User: A tryptophan sits on a strand of my target, a GFA family protein from Pseudomonadota, with leucines and phenylalanines for company. I want to understand what this surface asks of a nanobody.

The target is: MVMSEQESRIWYGSCHCGQVKFTVITVLDKVVQCNCSICSKKGVLHHRVKPEQFQLLQGQEALQLYQFDTKEAKHWFCRHCGIHPFSNPRAAPDMISINVCCLDDFELDMVKPEVIPFDGRNWEAAVAKLNQQLNF

The starting nanobody is: QVQLQESGGGLVQPGGSLRLSCAASGSISSFALVGWYRQAPGKQRELVAAIYLLGFLEYADSVKGRFTISRDNAKNTVYLQMNSLKPEDTAVYYCTASRAGEFNLYWGQGTQVTVSS

Structure prediction before any mutation:
């Protein structure tokens, strides 16, 4: 990572229409690129955080839940504009996975996080390796 | 259920001060966010100040240097000290809180602040 101090900061995030707004307090050092069916269609880069790092600021009434298959992952989206700003991932259901493209100041070329590929199509075989990589 | 009750609002002259208090029905040490929003007539509700569990503070640009948010966990109370008040600070002020990992905010009933000459 090229960030000199590696200190947590506040990141502000939103959906496209602006009705959902939130903050994430984190060092944005790693993102996960999952190839599973829903993540491929979202085109999402994930950053996993603990619950105390995330705060919804507005838009509770705009958030809607989508689940499928085993219904273990929770996919939250803005019902007005369709953006998926965050989820509760199957691999860590008590944590929050942030769509970093919804962070207002995020630019991949400026932040340069480590991109960790995850084979979500072979979830059972891949999940232990992912958890180790996120704790590395 | 969390209940929040504001107090300390009122009528004040420009340049004056008020201190808002928000009493919570449960321990606020478990809250990941505590804060204040305000809504003026005909306007959208806006964030005024917040304390995040991890120690970060946030203020709206319009109140920086004039307002100070604080909390006293032993008293389950959140405060907003408002100094150098201006007519544009006139609004209903709402206390808000959220627990870690929740996608909802709890709201108080609001307290009116009126800044008028």
């Amino acid at each position: 990572m090229v960030m000199s101090e590696q200190e947590s900061r506040i990141w502000y995030g939103s959906c496209h229409c602006g009705q959902v707004k939130f903050t994430v307090i984190t060092v944005l050092d790693k993102v996960v690129q999952c190839n599973c069916s829903i993540c491929s269609k979202k085109g999402v880069l994930h950053h996993r955080v603990k619950p105390e790092q995330f705060q919804l600021l507005q838009g509770q009434e705009a958030l809607q839940l989508y689940q499928f298959d085993t219904k273990e992952a929770k996919h939250w989206f803005c019902r007005h504009c369709g953006i998926h700003p965050f989820s509760n991932p199957r691999a860590a259901p008590d944590m929050i996975s942030i769509n970093v493209c919804c962070l207002d100041d995020f630019e991949l070329d400026m932040v340069k996080p480590e991109v960790i590929p995850f084979d979500g199509r072979n979830w059972e075989a891949a999940v232990a390796k992912l958890n180790q990589q996120l704790n590395f | 259920q969390v209940q929040l009750q504001e107090s300390g609002g009122g009528l004040v002259q420009p340049g004056g001060s008020l201190r808002l208090s928000c009493a919570a029905s449960g321990s606020i040490s478990s809250f990941a966010l505590v804060g204040w929003y305000r809504q003026a007539p005909g306007k959208q509700r806006e964030l005024v100040a917040a304390i995040y569990l991890l120690g970060f503070l946030e203020y709206a640009d319009s109140v920086k240097g004039r307002f100070t948010i604080s909390r006293d966990n032993a008293k389950n109370t959140v405060y907003l000290q408002m100094n150098s008040l201006k007519p544009e600070d006139t609004a209903v002020y709402y206390c808000t809180a959220s627990r870690a990992g929740e996608f909802n905010l709890y709201w108080g009933q609001g307290t009116q602040v009126t800044v008028s000459s």

Model: Every structure and binding effect I describe is a prediction, with no measurement behind it. Residues are numbered sequentially along each chain, without an antibody scheme. Each mutant is built on and compared with the incumbent, the best design so far. At first that is your starting nanobody, which has no reliably predicted position on the target.

User: What does A100→F in CDR3 do?

Model: With the pose uncertain, A100 has no known partners. The mutation is expected to reduce affinity. The phenylalanine mutant also fails to dock convincingly, so contacts cannot explain the difference, and alanine stays.

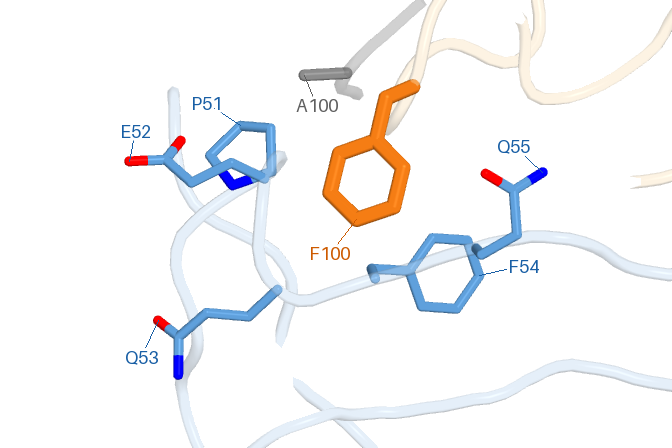
A100→F with target P51, E52, Q53, F54 and Q55, showing the old side chain in gray, the new one in orange and target residues in blue. Throughout, dashed lines are the polar contacts of just the one model drawn; a bond that most other predictions lack is treated as absent in the text.

User: And A32→Y, in CDR1?

Model: A32 likewise has no dependable contacts. Predicted binding is weaker with tyrosine. The placement remains doubtful, which leaves no structural reason to offer, and the starting design is still the incumbent.

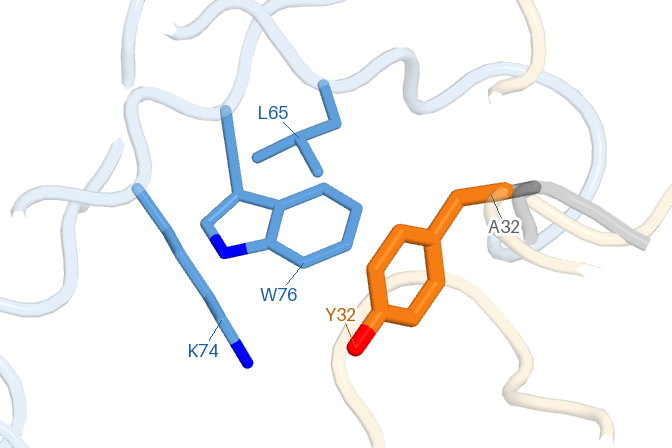
A32→Y with target L65, K74 and W76, the old binder laid onto the new pose.

User: What about A32→N?

Model: This replaces the same alanine, with its unknown partners, and the modelled interaction gets much stronger. The nanobody now adopts a well-defined pose. N32 rests against target E52 and hydrogen-bonds to target Q55 and the backbone of target F54. A short amide can both donate and accept hydrogen bonds, which probably lets it anchor CDR1 to this polar stretch. The mutant becomes the incumbent.

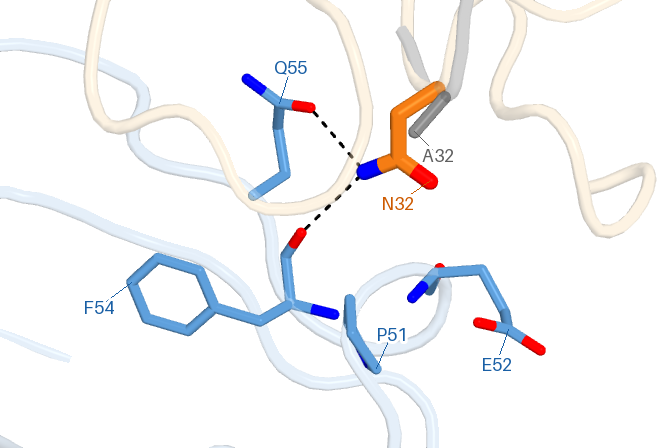
A32→N with target P51, E52, F54 and Q55.

User: How does N104→S in CDR3 fare?

Model: N104 lies against target Q60, and predicted affinity decreases when it is replaced. Serine still touches Q60, and binder F56 picks up target I10, so the contacts give no clear cause. N104 is kept.

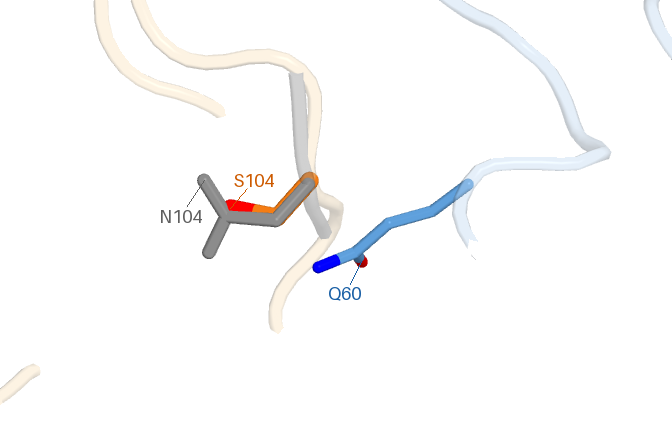
N104→S with target Q60.

User: And its neighbor, L105→I?

Model: L105 sits against target L57. The mutation is expected to hurt considerably. Isoleucine keeps L57, adds target L56 and makes a backbone hydrogen bond to target Q60. Meanwhile, binder N104 trades its packing against Q60 for a hydrogen bond, and binder F103 loses target I96. Branching close to the backbone may distort the loop, but the contacts alone do not account for so large a drop. Leucine stays.

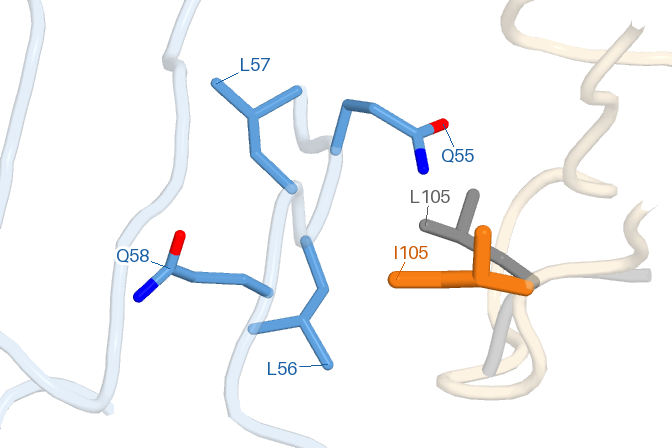
L105→I with target Q55, L56, L57 and Q58.

User: What happens with F103→L?

Model: F103, also in CDR3, fills a hydrophobic patch of target F54, L63, W76, F86 and I96. Predicted binding is stronger with leucine. It holds on to W76 and F86, gains target L56 and gives up the others, while binder N104 eases away from target Q60. The smaller, more flexible side chain may settle in with less strain, which would make fit more important than area covered. L103 is carried forward.

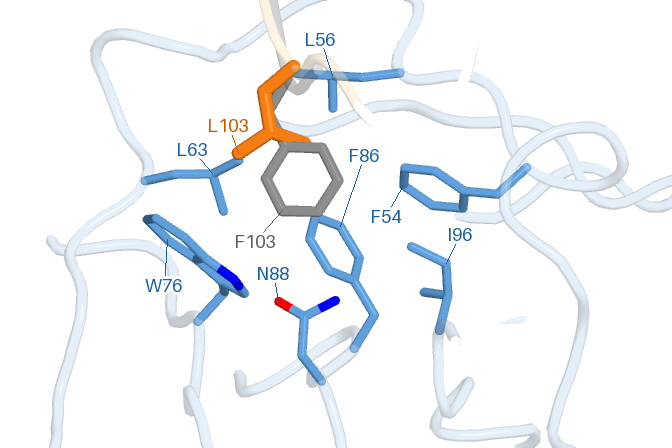
F103→L with target F54, L56, L63, W76, F86, N88 and I96.

User: How about N32→Q?

Model: N32 touches target E52 and bonds to target Q55 and the F54 backbone. Predicted affinity decreases sharply, and the nanobody no longer has a trustworthy pose. Glutamine offers the same amide one carbon farther out, so the site seems to demand a precise reach as well as polarity. Asparagine remains.

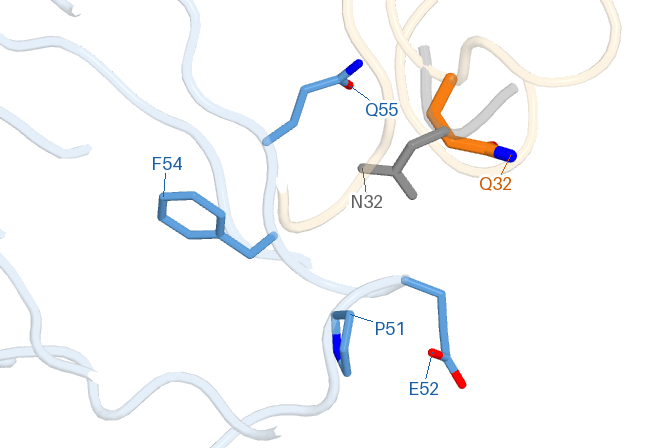
N32→Q with target P51, E52, F54 and Q55.

User: Suppose N32→K comes together with S98→N.

Model: N32 has the partners just described, and S98 in CDR3 also hydrogen-bonds to target Q55. Together the mutations are expected to reduce affinity greatly. Again the docking becomes uncertain. Both side chains grow and could disrupt the bonding around Q55, and lysine cannot accept a hydrogen bond, but the blame cannot be divided between them. Neither is kept.

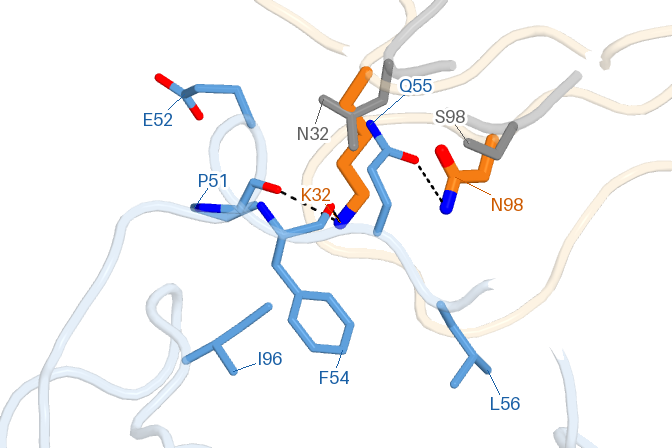
N32→K and S98→N with target P51, E52, F54, Q55, L56 and I96.

User: What about Y52→F with N104→G?

Model: Y52 in CDR2 lies across target I10, T23, I25 and Q55 and hydrogen-bonds to T23, while N104 now only grazes target Q60. The modelled interaction gets much weaker.

Phenylalanine keeps the packing and adds target L57, but has no hydroxyl for T23. Glycine still just brushes Q60. Binder N32 swaps its bond to Q55 for one to the target P51 backbone, binder L54 loses target I25 and Q53, and binder L53 meets target E52. The missing hydroxyl and a looser CDR3 are both plausible causes, and this mutant cannot separate them. The incumbent stands.

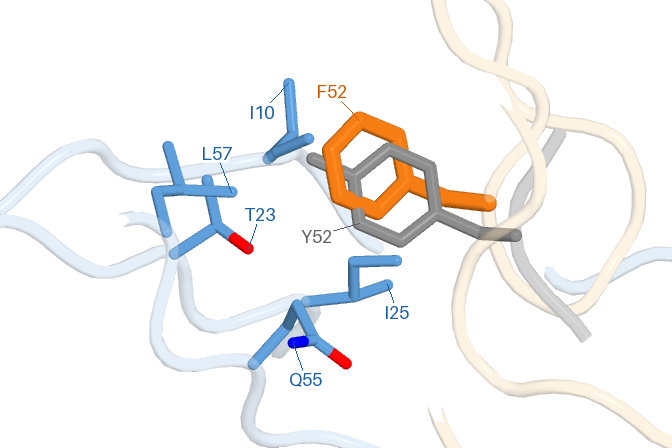
Y52→F with target I10, T23, I25, Q55 and L57.

User: And E58→D in CDR2?

Model: E58 leans on target Y12 and hydrogen-bonds to it. The mutation is expected to enhance affinity. Aspartate preserves those interactions and also contacts target I10. The shorter side chain probably makes the same bond with less flexibility to lose, while sitting more snugly against the strand. D58 joins the incumbent.

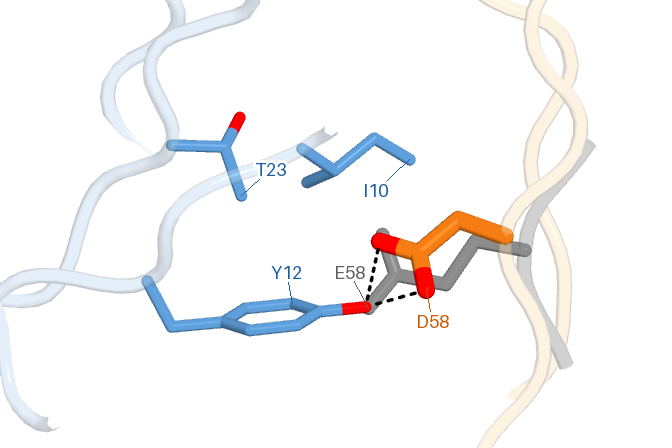
E58→D with target I10, Y12 and T23.

User: What do V34→I and A100→P do together?

Model: V34 in CDR1 has no lasting contact with the target, and A100 touches target P51 and E52. Predicted affinity increases. I34 still makes no steady contact, and P100 touches just P51, so new contacts are not the explanation. Proline may stiffen CDR3, and isoleucine may improve the nanobody's internal packing, but neither can be credited alone. Both are carried forward.

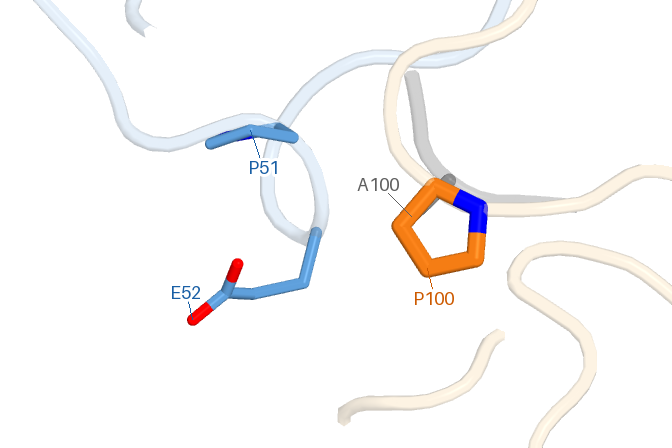
A100→P with target P51 and E52.

User: What does F56→L in CDR2 do?

Model: Binder F56 covers target S8, I10 and I25. Predicted binding is essentially unchanged. Leucine keeps both isoleucines and touches target R9 in place of S8, which suggests that an aromatic ring is optional here. With nothing gained, the incumbent retains phenylalanine.

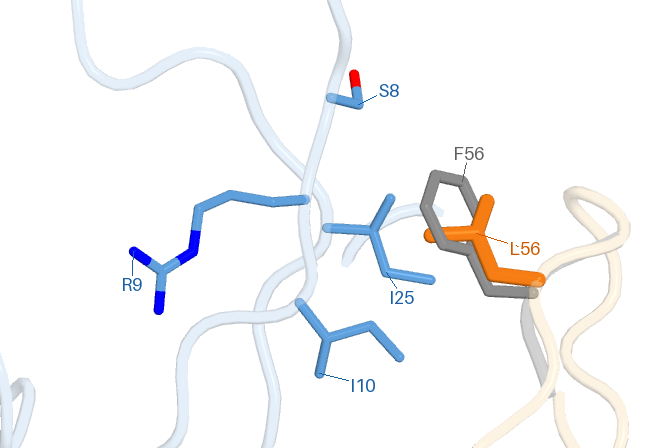
F56→L with target S8, R9, I10 and I25.

User: And Y52→L combined with S98→T?

Model: Y52 spans target I10, T23, I25 and Q55, bonding to T23, and S98 bonds to Q55. With this pair, predicted binding is far weaker.

The pose shifts. L52 contacts target I10, Y12 and L57, and T98 only skims target Q55 and L56. Binder N32 loses its hold on target E52, F54 and Q55, while binder L53 moves onto target I25, F54 and Q55. The polar anchors seem to hold the nanobody in register, though either mutation could have dislodged them. Both are dropped.

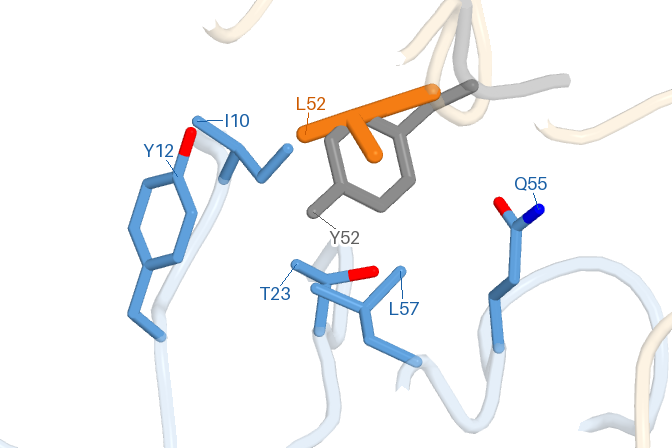
Y52→L with target I10, Y12, T23, Q55 and L57, the old binder laid onto the new pose.

User: How does L54→F in CDR2 fare?

Model: Binder L54 nestles against target I25, E52 and Q53, and the mutation is expected to hurt. Phenylalanine retains only E52, which binder L53 and P100 now also touch. The ring is probably too bulky to sit against I25, so a hydrophobic contact is lost. Leucine stays.

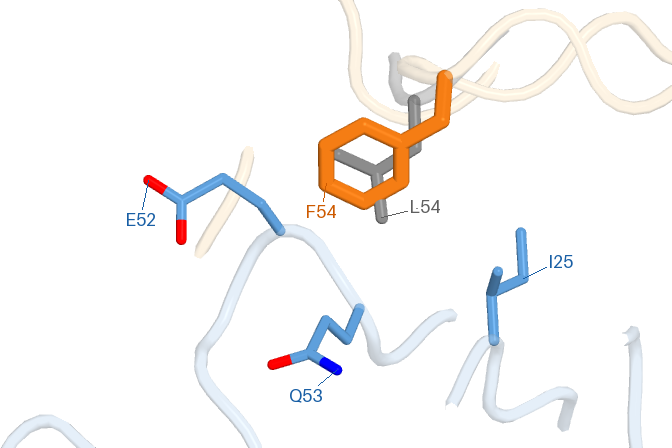
L54→F with target I25, E52 and Q53.

User: What about F56→M?

Model: The phenylalanine being replaced rests on target S8, I10 and I25. The modelled interaction stays about as strong. Methionine keeps those partners and adds target R9, so a flexible nonpolar chain appears to serve as well as the ring. The incumbent is unchanged.

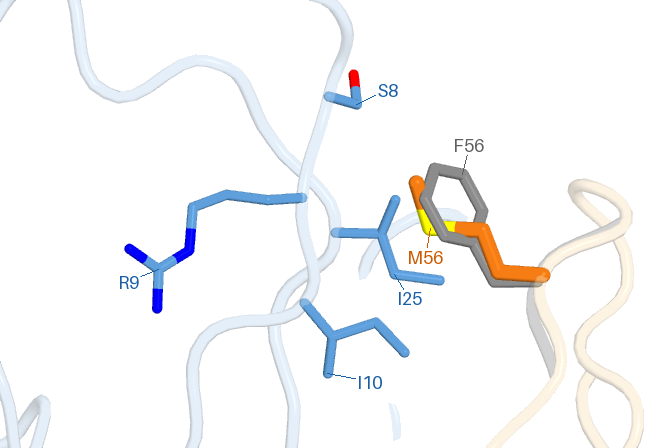
F56→M with target S8, R9, I10 and I25.

User: And L54→V?

Model: Again, the leucine contacts target I25, E52 and Q53. Predicted affinity hardly moves. Valine loses Q53 but keeps I25 and E52. Set beside the phenylalanine mutant, this suggests that reaching I25 matters more than touching Q53. L54 remains in the incumbent.

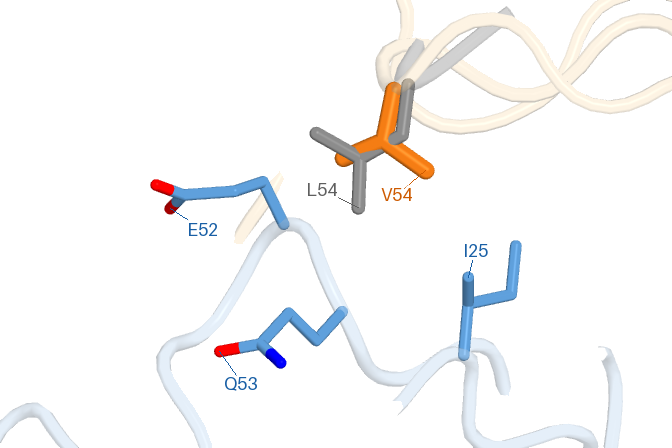
L54→V with target I25, E52 and Q53.

User: What happens with F56→Y?

Model: F56 lies on target S8, I10 and I25, and the mutation is expected to leave affinity about the same. Tyrosine keeps that packing and adds a hydrogen bond to the S8 backbone, while binder P100 loses target P51. A bond to a loop at the edge of the site may do little more than replace one to water. Phenylalanine stays.

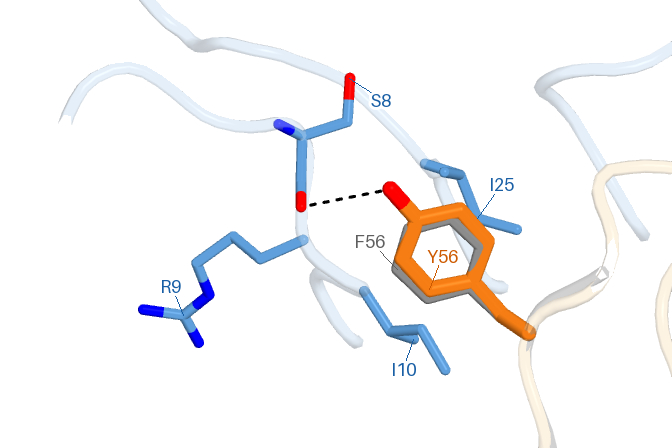
F56→Y with target S8, R9, I10 and I25.

User: Which design is best overall, and what does this target want?

Model: The best design carries A32→N, V34→I, E58→D, A100→P and F103→L. It has a confidently modelled interface, and its predicted binding is far stronger than that of the start.

Its sequence is: QVQLQESGGGLVQPGGSLRLSCAASGSISSFNLIGWYRQAPGKQRELVAAIYLLGFLDYADSVKGRFTISRDNAKNTVYLQMNSLKPEDTAVYYCTASRPGELNLYWGQGTQVTVSS

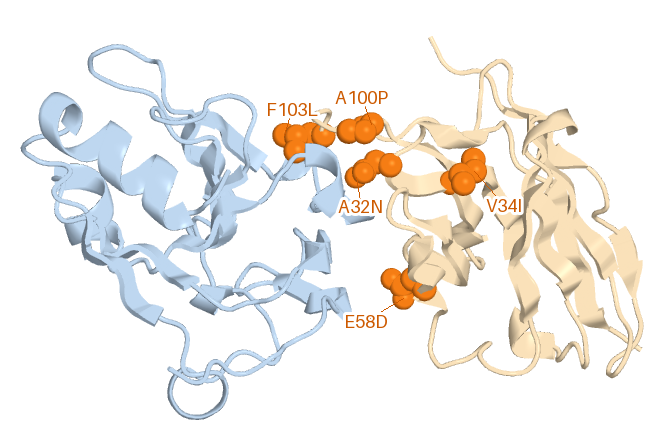
The whole final complex, with the target in pale blue, the binder in pale orange and the side chains that differ from the start as orange spheres.

The predictions favor polar anchors of just the right length. The clearest is binder N32, bonding to target Q55 and the F54 backbone. Binder S98 also bonds to Q55 and binder Y52 to target T23, and both look worth keeping, although they are only changed in pairs. At binder position 58, aspartate suits target Y12 better than glutamate does.

Around these anchors, the predictions favor hydrophobic side chains of moderate size: leucine at 103 against target L56, W76 and F86, and leucine or valine at 54 against target I25. Position 56 is permissive, covering target I10 and I25 about equally well with phenylalanine, leucine, methionine or tyrosine. I34 and P100 are favored as a pair. In the framework, binder Y37 bonds to the backbone of target L57 and binder L47 rests against that residue, though neither is varied.

The changes to avoid, by these predictions, are longer or bulkier side chains at 32, phenylalanine at 54, serine at 104, isoleucine at 105, and any that pull the binder's hydrogen bonds away from target Q55.